Target, ribosome-binding factor A from the Patescibacteria group: MPYRLAKTNELIKQELGKIIFREEEFGQGILLTILDVKSSVNLRDAAITISVLPSLKGEEVLKQLTARIGFLQHQLNKTLNMHPVPRIRFVLNNTKETSQNLDILLNKLKSEDVHD

Starting binder: MNEDDRELLEIAQEFYIAIKRQFKEYIRNGKNEEDAKEILRLIKIYALRFARKVRRIKEPTPKALEIEDHVANYAENLHRYITSELEEVRRRQ

Here is the predicted structure of the unmutated complex.
Amino acid sequence: MPYRLAKTNELIKQELGKIIFREEEFGQGILLTILDVKSSVNLRDAAITISVLPSLKGEEVLKQLTARIGFLQHQLNKTLNMHPVPRIRFVLNNTKETSQNLDILLNKLKSEDVHD
Amino acid sequence: MNEDDRELLEIAQEFYIAIKRQFKEYIRNGKNEEDAKEILRLIKIYALRFARKVRRIKEPTPKALEIEDHVANYAENLHRYITSELEEVRRRQ
């Protein structure tokens, strides 16, 4: 069960991230990324944790995504090859916990493109 | 918010704008390999530019670290997405 749940969460993160990137526009200078997807064990529901920059725009973005949730759910259902697809909901990341994966990505990019 | 934080945010915003514009071209041009590769190159350029700015900050504020974390997640997610697009384009050839 945990391995199937983790695979489902990753598929949702990837596919929903693509849909939002293609279909949603936020105000000037507002950036959104998906940090985490947490599905219930029965795969009925999935919580989508988002990060918004600048953080003071977080509630505005959450409101927009929630208002469009039917459209986003429909697009997700069309792309995922599973039945049922979890019902999504968006949650703002209000914690100050950080992921330090930028260093890993940047080291890879520096070794390929730039010698500084 | 101090000047370093503002500059980091501006780079992040430029990143978003550049990538969205190039992605719209990728879609408009029918999802070809060259456009997908261009998006990947832009992700690298902006991630490196952002990293250079962060490294020049002697004592980053909590806000600067928050911006860095967001940009790292954004760049990684986008890189993974566009890599999967490129694989799909190559498969269709």

Nothing here is measured: every structure and every effect on binding is a computed prediction.

## Mutant 1: H70->N

The starting binder is the first template. Its H70, on helix 3, lies against target strand residues L31, L32, S51, V52 and L53 and hydrogen-bonds to S51. With H70->N, the binder is predicted to underperform the template.

N70 keeps the hydrogen bond but otherwise touches only L53. The smaller amide probably cannot cover this largely nonpolar patch as the ring does.

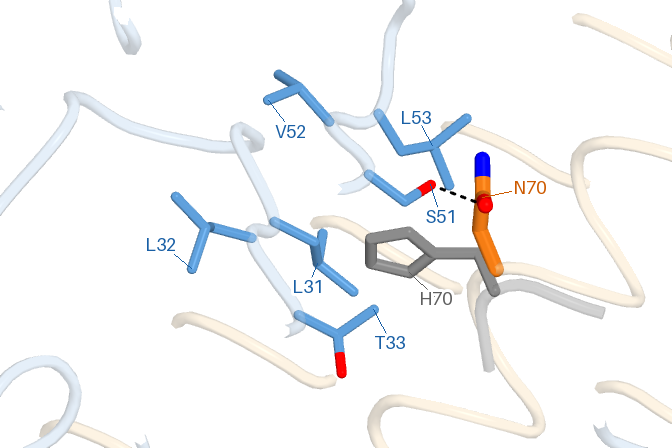
H70->N near target L31, L32, T33, S51, V52 and L53, with the old side chain gray, the new one orange and target residues blue. Only one of the repeated predictions is pictured each time, with dashes for its possible hydrogen bonds; a bond that most other predictions lack is treated as absent in the text.

## Mutant 2: N73->Q

Binder N73, on helix 3, touches target L35. The N73->Q variant's predicted affinity is maintained.

Q73 also meets L35, so the longer amide seems to do the same job. The template is unchanged.

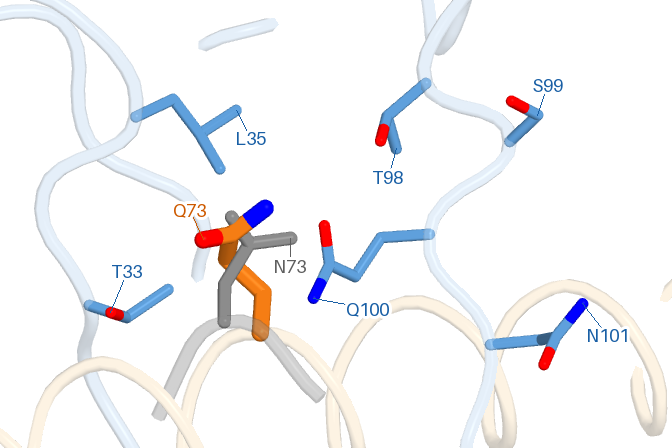
N73->Q near target T33, L35 and T98 to N101.

## Mutant 3: R52->T

Binder R52, on helix 2, has no lasting contact with the target. Predicted affinity after R52->T stands level with the template's.

T52 finds no partner either, which probably explains the indifference. The mutation is not kept.

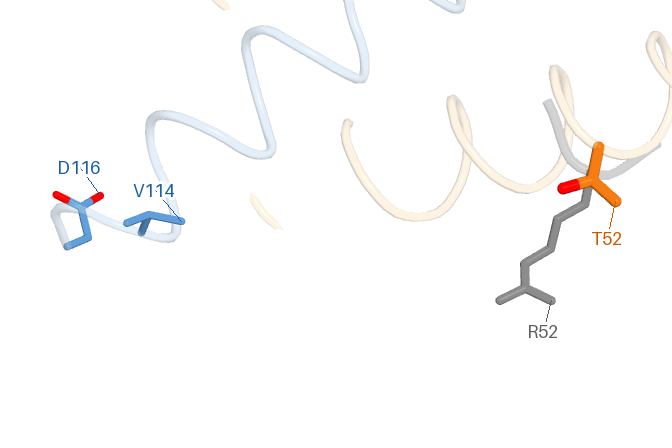
R52->T with target V114 and D116.

## Mutant 4: N73->Q and S84->W

On binder helix 3, N73 touches target L35 and S84 hydrogen-bonds to target K18. Together, N73->Q and S84->W leave a much weaker binder in the model.

Q73 retains L35, while W84 only grazes target Q14 and K18. Since N73->Q alone is neutral, tryptophan is the likely cause. Mutant 3 loses the same hydrogen bond at no cost, so the trouble may be a bulky ring in polar surroundings.

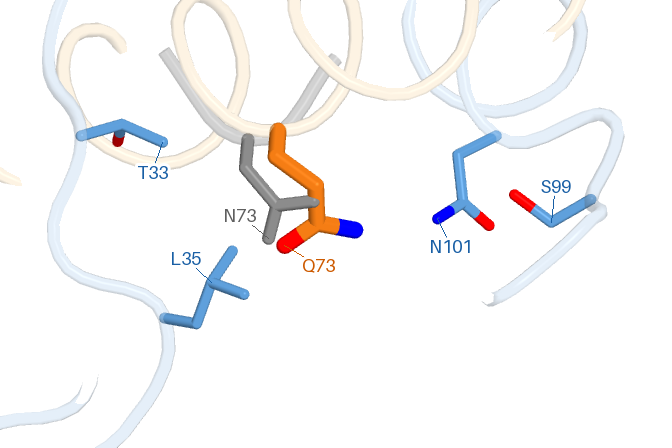
N73->Q near target T33, L35, S99 and N101.

## Mutant 5: E68->F and A72->L

Binder E68 touches target L102, and A72, a turn further along helix 3, touches N101 and L102. Against the target, the form with E68->F and A72->L is predicted to perform worse than the template.

F68 stays on L102, L72 meets L102 and L105, and binder K44 loses target L109. The added bulk may displace this target helix, though the two mutations cannot be separated.

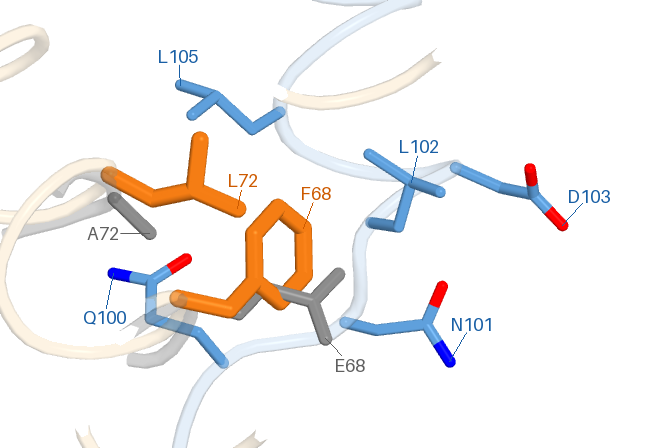
E68->F and A72->L beside target Q100 to D103 and L105.

## Mutant 6: E68->A

Here binder E68, the neighbor of target L102, changes alone. With E68->A, the binder is predicted to perform like the template.

A68 makes no persistent contact, while binder V54 now reaches L102. The glutamate appears dispensable, and the template stays.

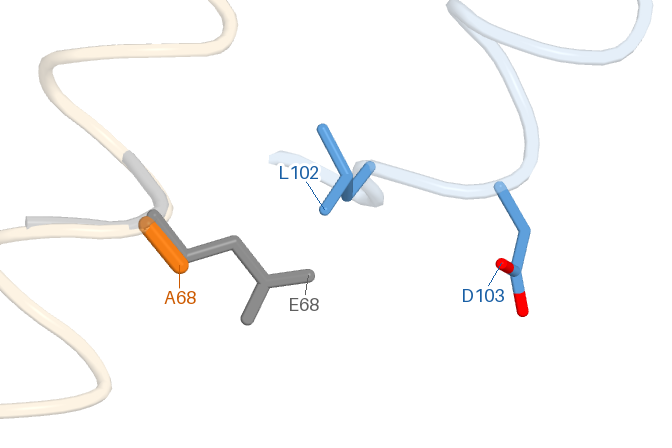
E68->A beside target L102 and D103.

## Mutant 7: A72->R and E76->I

Binder A72 sits against target N101 and L102, and E76, also on helix 3, just brushes L105. With A72->R and E76->I, the variant's predicted affinity decreases.

Neither new residue holds a contact, and binder K44 again loses target L109. Both mutants that enlarge A72 do worse, suggesting a tight space, but each carries a second mutation.

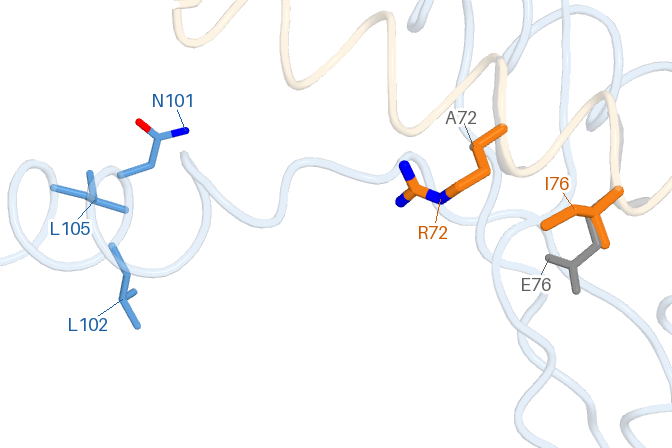
A72->R and E76->I with target N101, L102 and L105.

## Mutant 8: F23->L and N73->Q

Binder F23, on helix 1, rests against target F21 and R22, and N73 against L35. Predicted affinity after F23->L and N73->Q stands below the template's.

Q73 touches T33 and L35. L23 keeps only F21, binder I19 and K20 lose their packing against that ring, and K20 loses its salt bridge to target E25. With N73->Q neutral alone, the likely cause is that leucine supports the cluster around F21 less well than an aromatic ring.

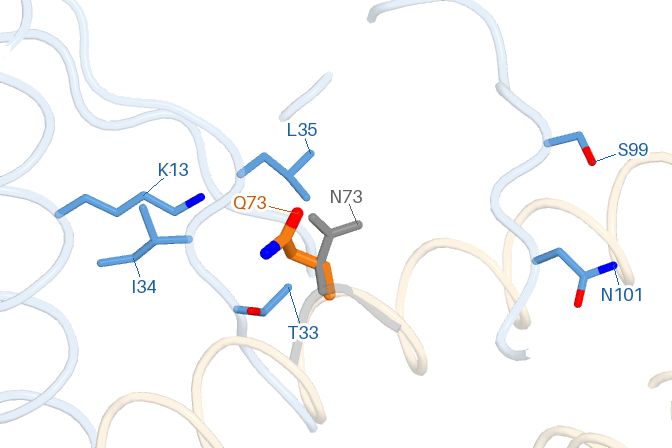
N73->Q near target K13, T33, I34, L35, S99 and N101.

## Mutant 9: I43->V and E76->S

Binder I43, on helix 2, has no regular target contact, and E76 brushes target L105. I43->V and E76->S leave a stronger binder in the model, and this becomes the template.

V43 stays clear of the target, and S76 still only skims L105. Elsewhere, binder Q13 gains target L31, H70 trades V52 for T33, and S84 loses its hydrogen bond to K18. These shifts do not clearly explain the gain, and neither mutation can be credited alone.

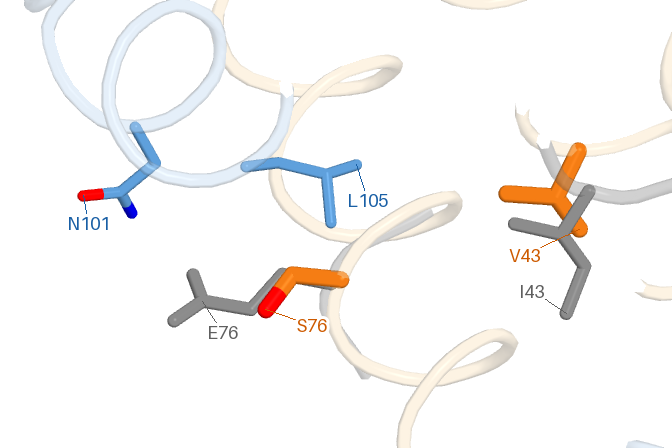
I43->V and E76->S with target N101 and L105.

## Mutant 10: D69->N

In the new template, binder D69 on helix 3 lightly touches target L35 and T98. Against the target, the D69->N form is predicted to perform better than the template, and replaces it.

N69 adds only a faint contact with Q100, and binder K20 loses its salt bridge to target E25. The contacts offer little explanation. A neutral amide may be easier than a carboxylate to shield from water beside this loop.

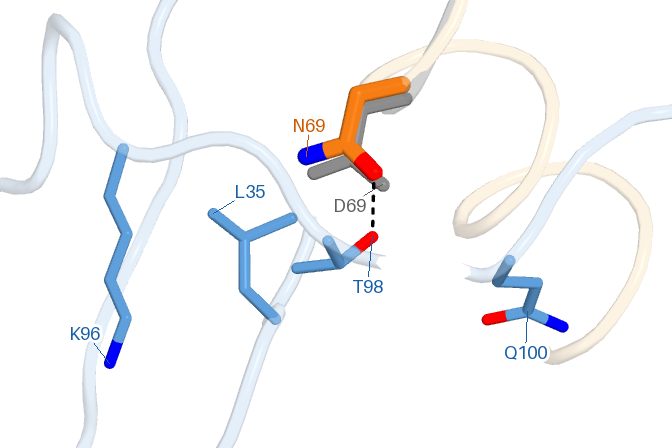
D69->N near target L35, K96, T98 and Q100.

## Mutant 11: F50->K

Binder F50, on helix 2, lies against target L102. With F50->K, the binder is predicted to underperform the template by a wide margin.

K50 holds no target contact. The salt bridge from binder R55 to target D103 and the hydrogen bond from binder H79 to target E112 also disappear. A charged chain is a poor partner for leucine, and losing the ring probably loosens the hold on this whole target helix.

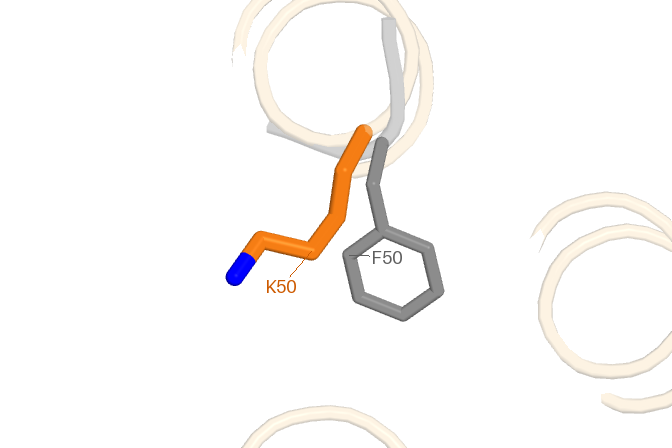
F50->K with the old binder laid onto the new pose, where no target residue is close enough to be drawn.

## Mutant 12: S84->E

Binder S84 now only grazes target K18. The S84->E variant's predicted affinity is maintained.

E84 forms a salt bridge with K18 but also sits near the negative charge of target E15. Attraction and repulsion may cancel, and the mutation is not kept.

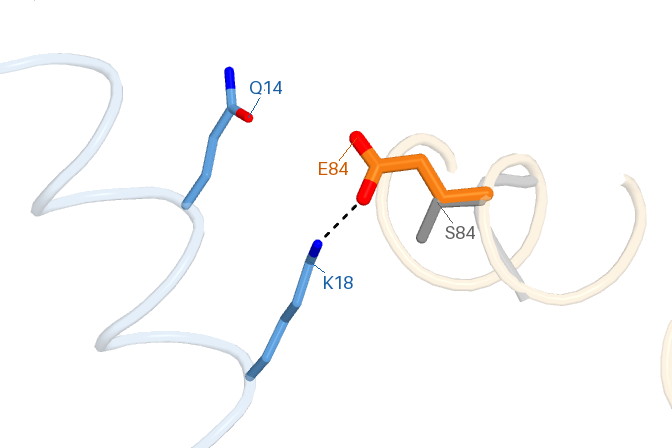
S84->E beside target Q14 and K18.

## Mutant 13: F23->Y and S84->E

Binder F23 touches target F21 and R22, and S84 lies at the edge of K18. Predicted affinity after F23->Y and S84->E stands level with the template's.

E84 again pairs with K18 near E15, and Y23 keeps F21 but not R22. Leucine also loses R22 and fares worse, so an aromatic ring beside F21 probably matters more than reaching R22. The template stays.

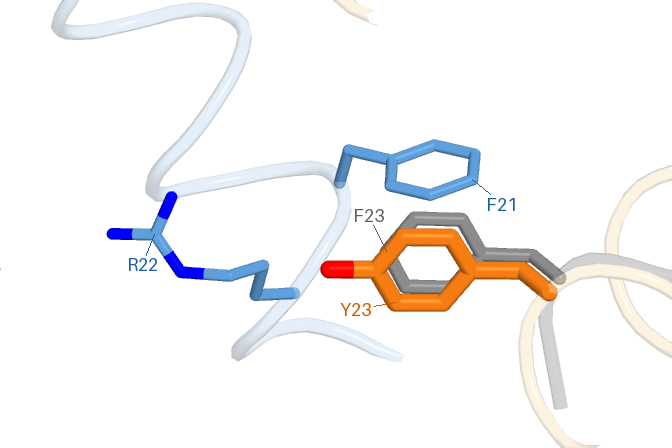
F23->Y beside target F21 and R22.

## Mutant 14: F50->R and N73->R

Binder F50 contacts target L102, and N73 contacts L35. F50->R and N73->R leave a far weaker binder in the model.

The binder cannot be placed reliably on the target, so no new contacts can be described. F50->K suggests that a positive charge at 50 could be enough to cause this, but R73 may contribute.

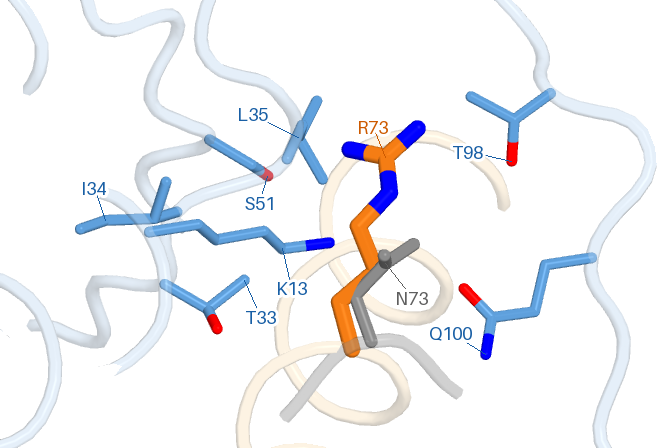
N73->R, with the variant laid onto the earlier design's pose, near target K13, T33, I34, L35, S51, T98 and Q100.

## Mutant 15: K44->R and L48->F

On binder helix 2, K44 touches target L109 and forms a salt bridge with D113, while L48 touches L106. Against the target, the form with K44->R and L48->F is predicted to perform on a par with the template.

R44 keeps both partners, and F48 spreads over L106, L109 and K110. Both preserve the original chemistry, and the wider contact seems to add little. Neither is kept.

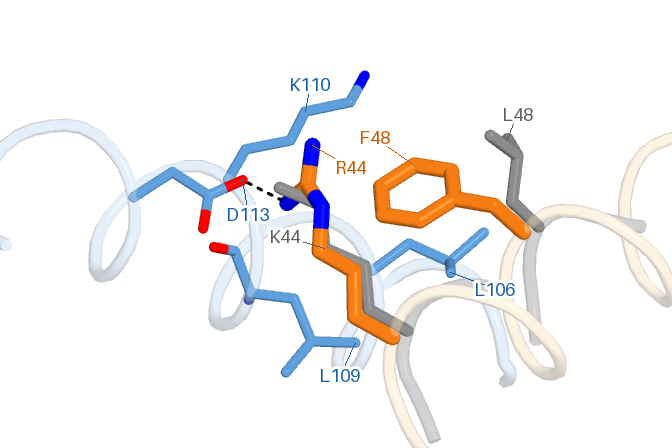
K44->R and L48->F against target L106, L109, K110 and D113.

## Mutant 16: N73->H

Binder N73 still sits against target L35. With N73->H, the binder is predicted to perform like the template.

H73 keeps L35 and adds Q100. As with glutamine, another polar side chain appears to fit without improving anything, so N73 stays.

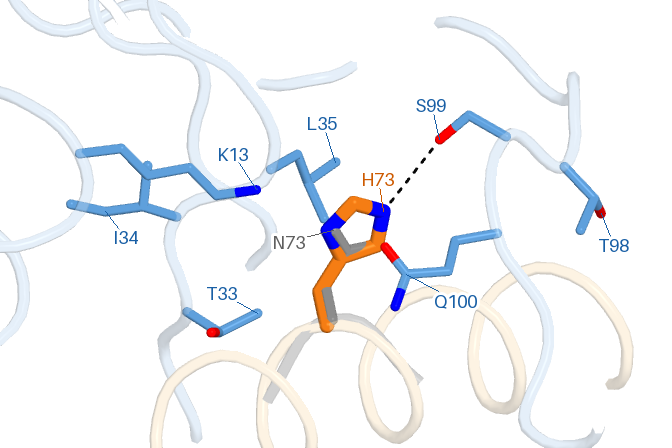
N73->H near target K13, T33 to L35 and T98 to Q100.

## What the predictions favor

The best design is mutant 10, which carries I43->V, E76->S and D69->N and is predicted to bind better than the starting binder, with a confidently modelled interface.

Final binder: MNEDDRELLEIAQEFYIAIKRQFKEYIRNGKNEEDAKEILRLVKIYALRFARKVRRIKEPTPKALEIENHVANYASNLHRYITSELEEVRRRQ

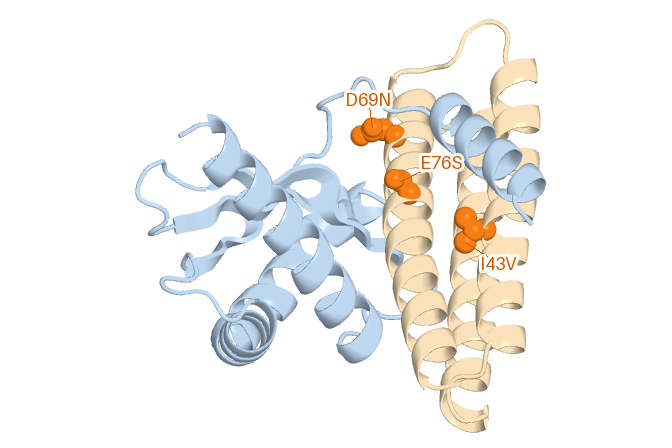
The final complex, with the target pale blue, the binder pale orange and side chains that differ from the start as orange spheres.

The predictions favor nonpolar cover for the target helix bearing L102, L106 and L109, above all binder F50 against L102. Position 48 accepts leucine or phenylalanine, and 44 lysine or arginine opposite target D113, with these alternatives tested only together. A small residue at 72 looks safest.

On the target's strands, the model prefers histidine to asparagine at binder 70, where the ring combines broad packing with a hydrogen bond to S51. Position 73 tolerates asparagine, glutamine or histidine beside L35. Around target F21, it favors an aromatic residue at binder 23. Binder N77, which hydrogen-bonds to target T33 and the I34 backbone, and L78 and Y81, against F21, also line the interface but are untested.

The predicted gains come from modest changes outside the main contacts: neutral asparagine at 69, and valine at 43 together with serine at 76. The changes to avoid are a positive charge at 50, tryptophan at 84, leucine at 23 and, less certainly, bulk at 72. An added salt bridge or a wider contact does not by itself raise predicted affinity.